Engineer: How does a small protein grip a surface where oily side chains lie among charges and exposed backbone? It has to cover the oily parts without leaving polar groups stranded away from water.

Analyst: That is the problem at this site on a DUF6318 family protein from Arthrobacter, where helices, strands and loops all contribute. Every structure and outcome here is a prediction, with no measured affinity behind it.

Engineer: The target sequence is: MTSPAGRAGETTLPTTTTTTTTTVPPPTTAAVYKPASDTGPAENVPKPVLPAKAQEFSKEGLIAFTEYWYSTLSYAFETGDPEPLMTISAPDCATCEAMKKGVVHGHEGGKWIKGGKMVIGQPSATFHQMEDGTYQAITMARQEQVIYYKADKTVSKDLGVTIAEGDILVATYQEGHWTASTVEHIDGTKTS

The starting minibinder, 92 residues long, is: QLSFSEQFEADLKTLMKLAREILKKYKRKFVVADDDDDDDGYVNWKDYHYLKRDDDDEDDEELRKKSEELNRRLAKLMRRYEERQERERRRQ

Folding the sequences together gives this model.
């Protein structure tokens, strides 16, 4: 099944049609999505589009926002462009900044990253406002294999796969928008 | 006498509060790692070497134990939720 062509923002993968494949947006006459490989970086990666649901002030809106946040993280790893992620994240989100720094470095000078897609279970939220005014969502998340390549196409680092572990996303809502204040691993003391 | 959904939300609320308390302690202790380490430039979502502790604290072991327990409790809670949803789906 094709990606649902004609939806607003043809830059997103379809959210409504199938579960089977990376849903490539329909090609224009010039641009075809190519995932990263052993021989080169990803090309023509569709930019994630913030869904209308993810802008709603509700439990379901926060859940959709959390899913979107992880899609922008996947996009950052694939393209080296952290702008969608950072636009919806607070400037003092240390984990967000760490991801930005790593993906920018990993794509500089003809380098690239293969893999790194976030795989998540459905986020859960109580929609309870904490005393500091924030809301929270919990997600079981893992990341597909992450491999860093040098411009000469040799591997500089293979970080392997991860297992699903619990994350918490902390967010504020202002002027029609969610912003992630931080996203953290619940077990923040371990690297593996 | 809470229903499953009500018990799940109460448990989730409790775990979220504990997670926030733990994260406040971690955030205050982490700094961005120095660039001159050979292994510092590579991240994945689980391993972000640009964040590391800025001191040695006696409470680190207790904090680590609490974090591990909380993560185990969350994983167990989410498994129960998924299993319940799957059973309900099969009954419909």
């Amino acid at each position: 099944m094709t990606s649902p062509a004609g939806r607003a923002g043809e830059t997103t993968l379809p959210t409504t049609t199938t579960t089977t494949t990376t849903t490539v947006p329909p090609p224009t006459t010039a641009a075809v999505y190519k995932p990263a490989s052993d021989t080169g970086p990803a090309e023509n990666v569709p930019k994630p589009v913030l869904p209308a649901k993810a802008q709603e002030f509700s439990k379901e809106g926060l859940i959709a926002f959390t899913e979107y946040w992880y899609s922008t993280l996947s996009y950052a790893f694939e393209t080296g462009d952290p702008e969608p992620l950072m636009t919806i994240s607070a400037p003092d989100c240390a984990t967000c900044e760490a991801m930005k720094k790593g993906v920018v470095h990993g794509h500089e000078g003809g380098k690239w990253i293969k893999g790194g897609k976030m795989v998540i279970g459905q986020p859960s939220a109580t929609f309870h406002q904490m005393e500091d005014g924030t809301y929270q969502a919990i997600t079981m998340a893992r990341q597909e294999q992450v491999i860093y390549y040098k411009a000469d196409k040799t591997v500089s680092k293979d970080l392997g796969v991860t297992i699903a572990e619990g994350d918490i996303l902390v967010a504020t809502y202002q002027e029609g928008h969610w912003t992630a204040s931080t996203v953290e691993h619940i077990d923040g003391t371990k690297t593996s | 006498q809470l229903s499953f959904s009500e018990q799940f939300e109460a448990d989730l609320k409790t775990l979220m509060k504990l997670a926030r308390e733990i994260l406040k302690k971690y955030k205050r202790k982490f700094v961005v790692a120095d660039d001159d380490d050979d292994d510092d430039g590579y991240v994945n979502w689980k391993d972000y070497h640009y964040l590391k502790r800025d001191d040695d604290d006696e409470d680190d072991e207790e904090l680590r134990k609490k974090s591990e327990e909380l993560n185990r409790r969350l994983a167990k809670l989410m498994r129960r939720y998924e299993e319940r949803q799957e059973r309900e789906r099969r009954r419909q």

How do they fit together?

Analyst: In the model, the binder lays two helices against the target's strands and loops. A binder loop between them, running through V43, W45 and Y48, reaches the target's helices as well.

Engineer: What does R84E do in the binder's second helix?

Analyst: Predicted binding is essentially unchanged. Neither arginine nor glutamate keeps a steady contact with the target, so the charge reversal probably happens too far away to matter. The starting design remains the running best.

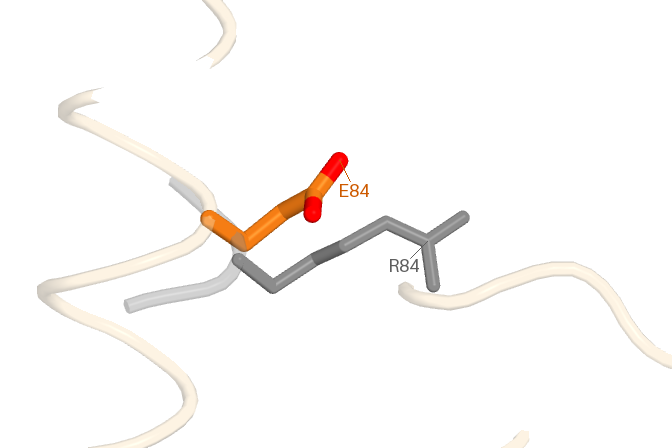
R84E, with no target residue near enough to draw; close-ups show old side chains in gray, new ones in orange and target residues in blue. Only one of the repeated predictions is pictured each time, with dashes for its possible hydrogen bonds; the text follows the consensus of the predictions, so the two can differ.

Engineer: What about L51K, S67A and L70I together?

Analyst: They give a predicted gain, and all three enter the running best. Binder S67 rests against target D187, whereas alanine also reaches I186, which may suit a small nonpolar group. I70 keeps the leucine's contact with that same I186. K51 gives up the leucine's packing on target A94 and A98. Since the mutations arrive together, none can take the credit alone.

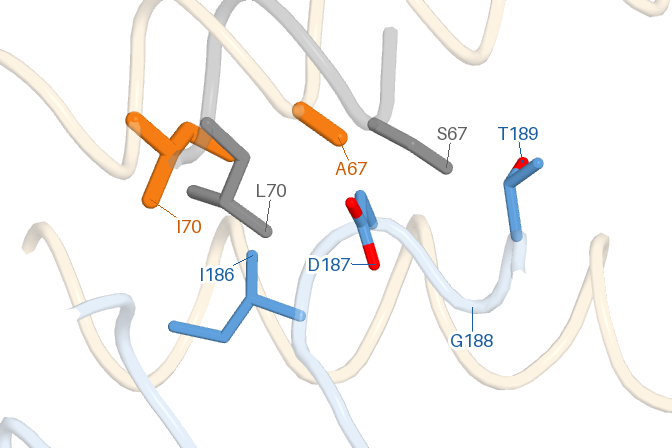
S67A and L70I beside target I186, D187, G188 and T189.

Engineer: And L23H, N44S and Y48F?

Analyst: That design shows a large predicted loss. Binder position 23 moves from target E184 to I168 and V170, putting a polar ring against oily side chains. S44 keeps the asparagine's contacts with target V146 and L159. F48 still lies on target A98 and M99 but lacks the hydroxyl that hydrogen-bonds to H185. Either ring could be costly, though the effects cannot be separated.

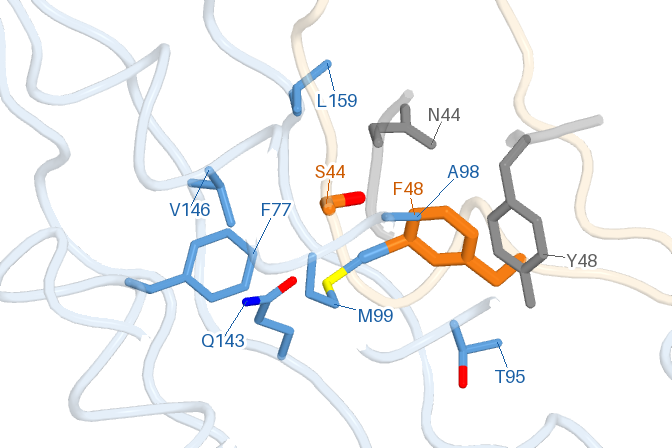
Y48F and N44S near target A98, M99, V146 and L159, with the old binder laid onto the new pose.

Engineer: How does A67R fare?

Analyst: It is predicted to diminish binding. Arginine keeps the alanine's contacts with target I186 and D187, reaches G188 and hydrogen-bonds to the backbone of H185 and I186. However, binder Y26 loses target G188 and binder N71 loses target I186. The long side chain may be crowding its neighbors, outweighing the new bonds.

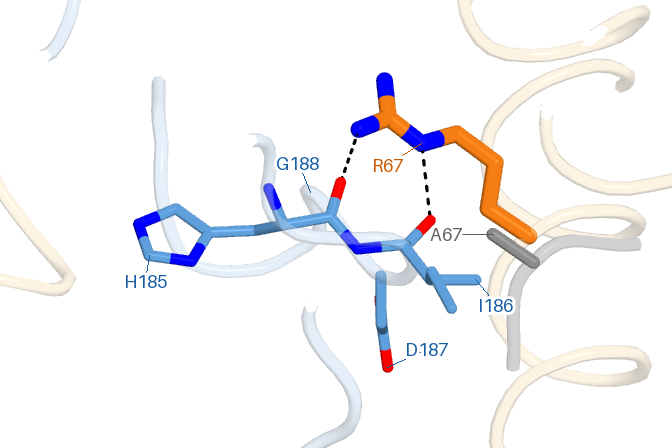
A67R with target H185, I186, D187 and G188.

Engineer: Suppose we combine E9K, L74M and A75V.

Analyst: The predicted loss is large, and the binder no longer has a reliable placement. In the running best, E9 forms a salt bridge with target K59, L74 sits on target I138, and A75 grazes target M140. Lysine at position 9 would turn attraction into repulsion, a plausible cause, but the new contacts are unknown and the other mutations may contribute.

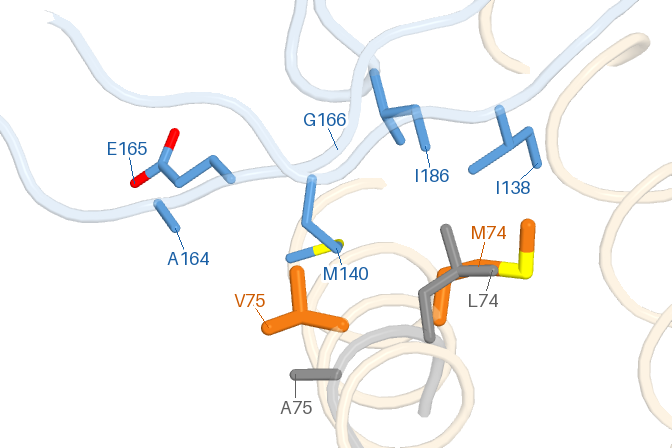
L74M and A75V near target I138 and M140, with the variant laid onto the earlier design's pose.

Engineer: What happens with A67P?

Analyst: Proline brings a predicted loss. It touches target D187 but drops the alanine's contact with I186. It also lacks the backbone NH that a helix needs for its hydrogen bonding, so local distortion is likely. Taken with the arginine result, this suggests the position prefers something small and comfortable in a helix.

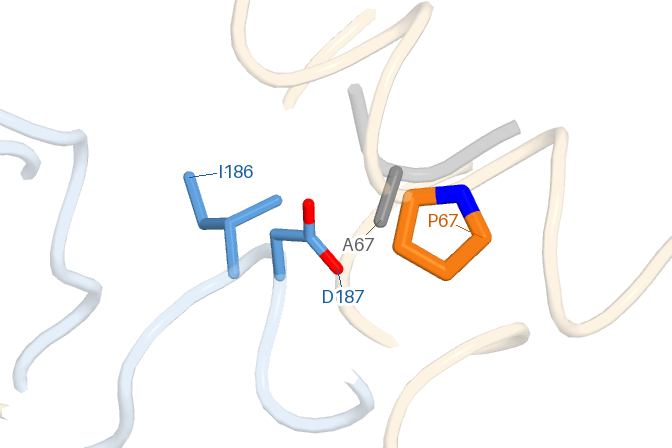
A67P next to target I186 and D187.

Engineer: Where do L12W, K27E and Y48H take us?

Analyst: To a large predicted loss, with no trustworthy model of the complex. Binder L12 normally lies against target S124, A125 and T126, where tryptophan may be too bulky. K27E would place a negative charge near target E184, and Y48H replaces a tyrosine that contacts target A98, M99 and H185. All are possible causes, and none is isolated.

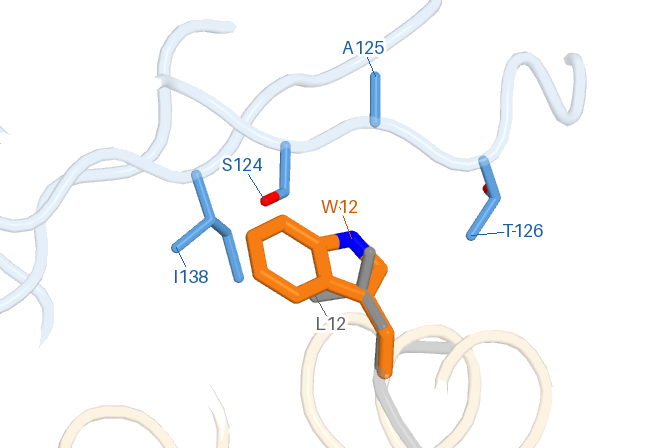
L12W by target S124, A125, T126 and I138, with the variant laid onto the earlier design's pose.

Engineer: How about R20S, Y26K and N71F?

Analyst: These are predicted to diminish binding sharply, and the binder shifts position. S20 loses the arginine's hydrogen bond to target Q136 and its packing on I168 and V170. K26 only brushes target H185, whereas tyrosine covers D187 and G188. F71 lies on target I138, G166 and D167 but cannot make the asparagine's hydrogen bond to the G166 backbone. Losing several anchors at once could explain the movement.

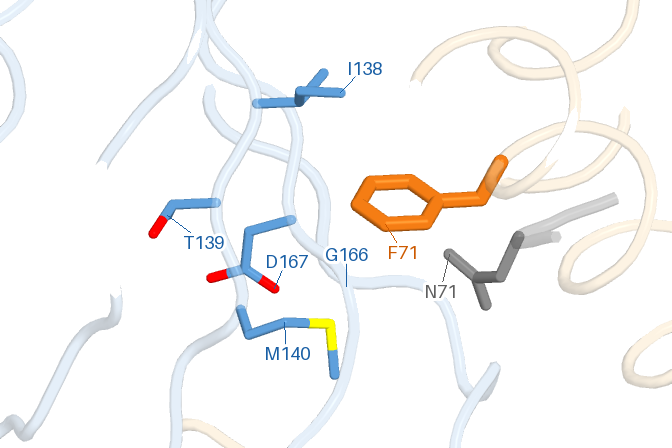
N71F near target I138, G166 and D167, with the old binder laid onto the new pose.

Engineer: What does L23I change?

Analyst: It is predicted to boost binding and joins the running best. Leucine packs only on target E184, while isoleucine also reaches I168, H185 and I186. Nearby, binder I22 settles onto target I186, and binder Y26 hydrogen-bonds to target D187. Isoleucine branches closer to the backbone, a shape that may seat this part of the helix better.

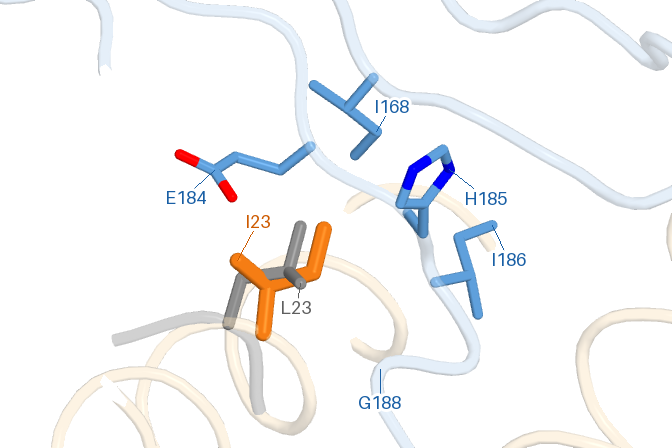
L23I among target I168, E184, H185 and I186.

Engineer: What comes of V43D, H49N and Y81Q?

Analyst: A predicted loss. Binder V43 rests on target F77, M99 and G102. Aspartate keeps its backbone hydrogen bond to target Y148 and adds a salt bridge with K190, but abandons that oily patch. N49 gains a hydrogen bond to the backbone of target A98, and Q81 loses a faint touch on target Q122. The lost valine packing is a reasonable suspect, though unproven.

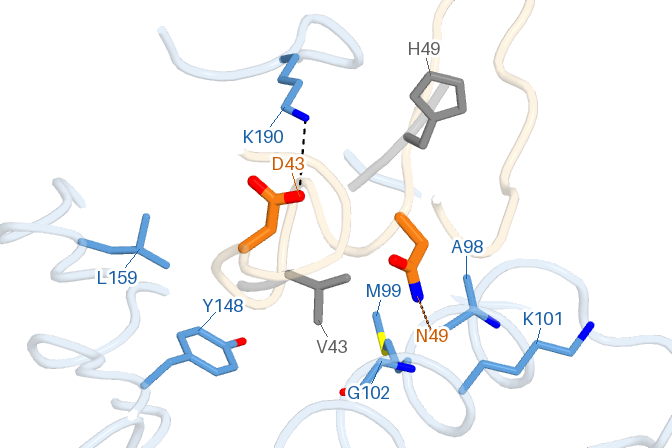
V43D and H49N near target A98, M99, G102, Y148 and K190.

Engineer: Does K13E make a difference?

Analyst: No appreciable one is predicted, so K13 stays. Lysine grazes target T126, while glutamate hydrogen-bonds to T126 and H128. Such bonds may do little more than replace bonds to water. The link from binder Y48 to target H185 also disappears, so that hydrogen bond alone may not be decisive.

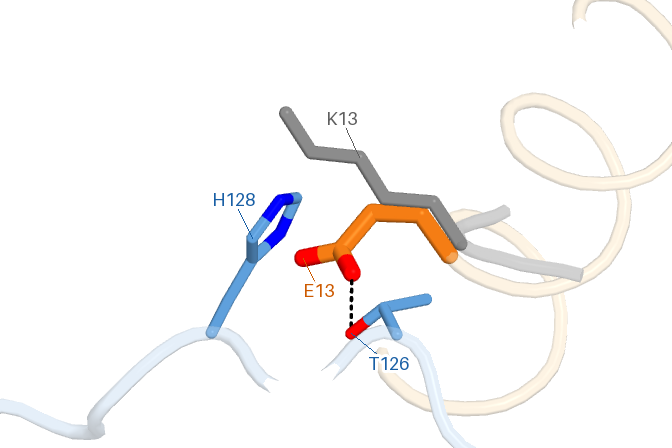
K13E beside target T126 and H128.

Engineer: And K46G, in the binder's loop?

Analyst: The result is a large predicted loss. Lysine lies along target T162 and H185, forms a salt bridge with E165 and hydrogen-bonds to the D187 backbone. Glycine leaves only glancing contacts. It probably also loosens the loop, so both the missing side chain and the extra flexibility could be responsible.

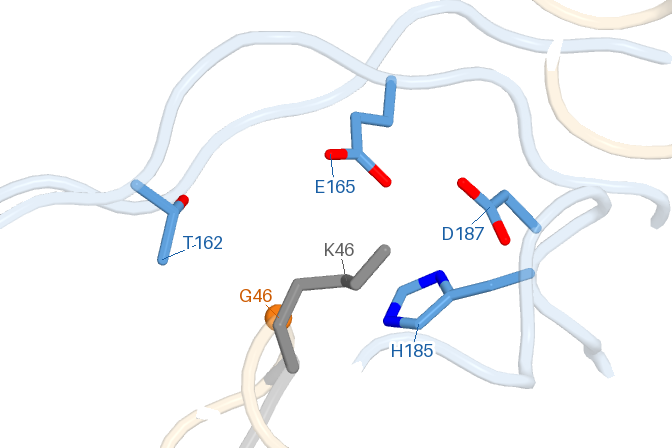
K46G with target T162, E165, H185 and D187.

Engineer: What is the effect of M78L?

Analyst: Predicted binding holds level, and M78 is retained. Methionine only skims target Q122, S124 and M140, and leucine skims the latter two. Exchanging similar nonpolar side chains at such a loose contact seems to matter little.

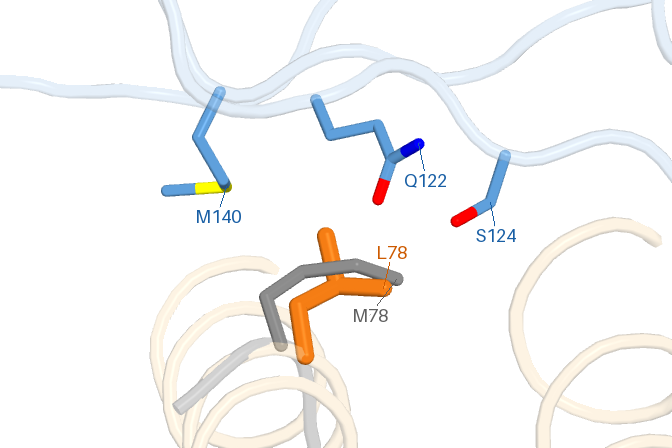
M78L near target Q122, S124 and M140.

Engineer: How does Y50R compare?

Analyst: It gives neither a predicted gain nor a loss, leaving the running best as it is. Both side chains lie against target K190, and arginine adds a salt bridge with D187. Meanwhile binder Y26 loses its hydrogen bond to that aspartate, so one interaction may simply replace another.

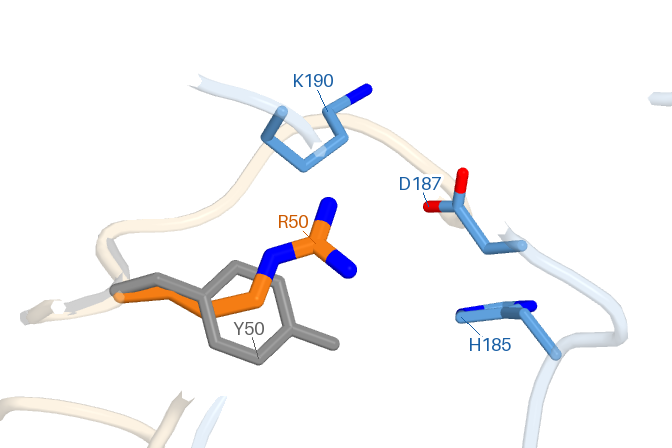
Y50R with target H185, D187 and K190.

Engineer: What about E68A?

Analyst: The prediction scarcely moves, and E68 stays. Glutamate sits near the like charge of target D187, while alanine makes no steady contact. Removing a repulsion might be expected to help, but water may already screen this one.

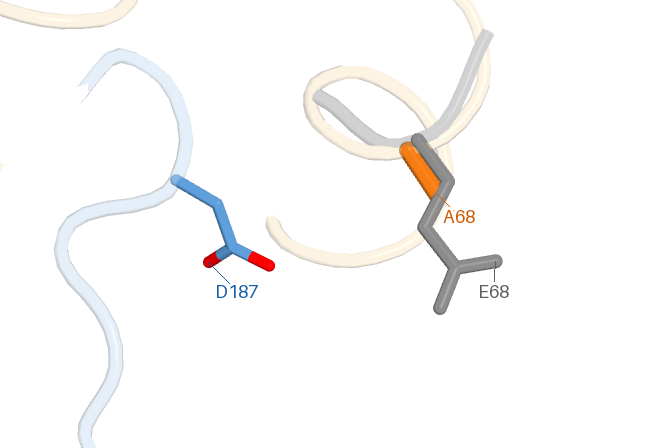
E68A near target D187.

Engineer: Take I22L, W45Y and D47G together.

Analyst: They are predicted to diminish binding. Binder W45 fills a pocket lined by target W69, L73, T95, M99, M118, V183 and H185, and hydrogen-bonds to D167. The smaller tyrosine keeps M118 and H185 and bonds to the backbone of target A141, but loses much of the lining and the D167 bond. L22 has a looser hold on target I186, and position 47 makes only faint contacts either way. An underfilled pocket is the likeliest explanation, although W45Y is not tested alone.

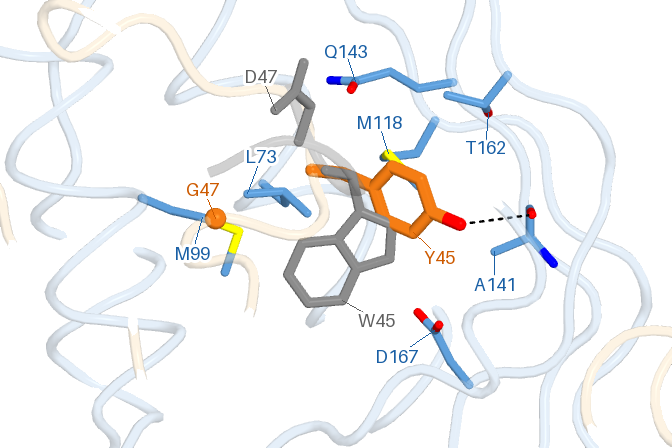
W45Y and D47G near target L73, M99, M118, A141 and D167.

Engineer: What does V43L do?

Analyst: It produces a predicted loss. Leucine meets the same target residues as valine, F77, M99 and G102, and keeps the backbone bond to Y148, so its own contacts do not explain the result. Binder Y48 does lose its contact with target A98 and its bond to H185, hinting that the larger side chain nudges the loop. With the aspartate design, this suggests that both size and oiliness matter here.

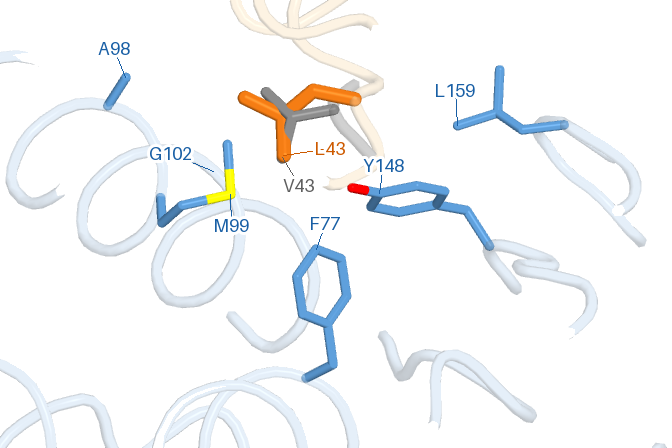
V43L among target F77, A98, M99, G102 and Y148.

Engineer: And I23V?

Analyst: Predicted binding is about the same, and I23 is kept. Valine retains target E184 but loses I168, H185 and I186, so those extra contacts cannot fully explain isoleucine's advantage over leucine. The branching near the backbone, which valine shares, may count for more.

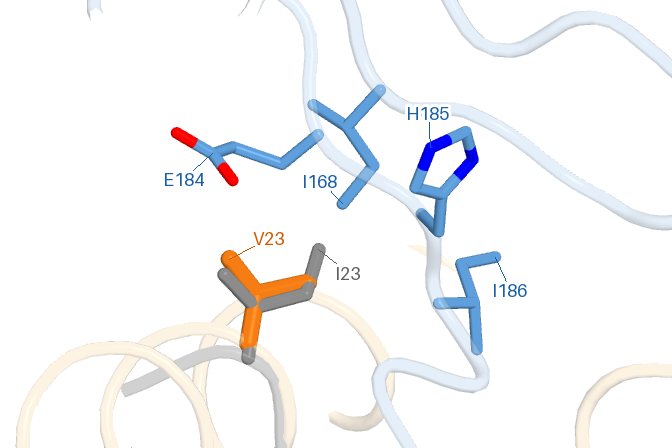
I23V beside target I168, E184, H185 and I186.

Engineer: Which design is best overall?

Analyst: The one carrying L23I, L51K, S67A and L70I. It shows a large predicted gain over the start, with a confidently modelled interface.

Its sequence is: QLSFSEQFEADLKTLMKLAREIIKKYKRKFVVADDDDDDDGYVNWKDYHYKKRDDDDEDDEELRKKAEEINRRLAKLMRRYEERQERERRRQ

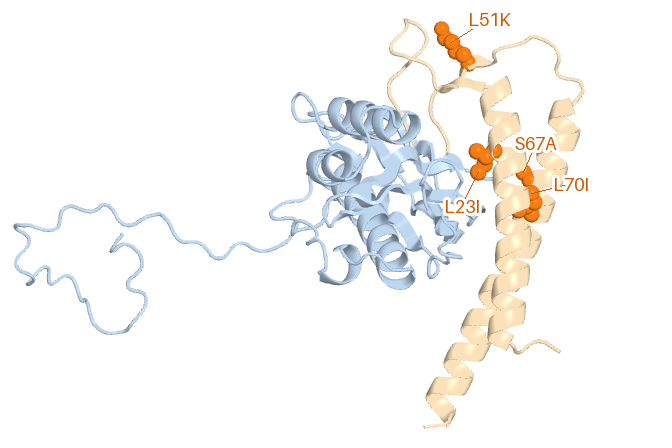
The whole final complex, with the target pale blue, the binder pale orange and side chains that differ from the start as orange spheres.

Engineer: So what does this target want from a binder?

Analyst: The predictions favor a loop with tryptophan at 45 filling the nonpolar pocket, compact valine at 43 against target F77 and M99, and lysine at 46 reaching target E165. On the helices, they favor isoleucine or valine at 23 and a small residue such as alanine at 67, both near target I186. Single mutations support the choices at 23, 43, 46 and 67. The case for W45 rests on contacts and combined mutations, as does keeping binder E9 opposite target K59, leucines at 12 and 74, and the hydrogen-bonding R20, Y26, Y48 and N71.

The predictions argue against glycine at 46, arginine or proline at 67, and extra bulk or probably charge at 43. Binder positions 13, 50, 68, 78 and 84 tolerate the substitutions tried. Throughout, added hydrogen bonds and salt bridges bring little predicted benefit, and preserving the shape of the fit appears to matter more.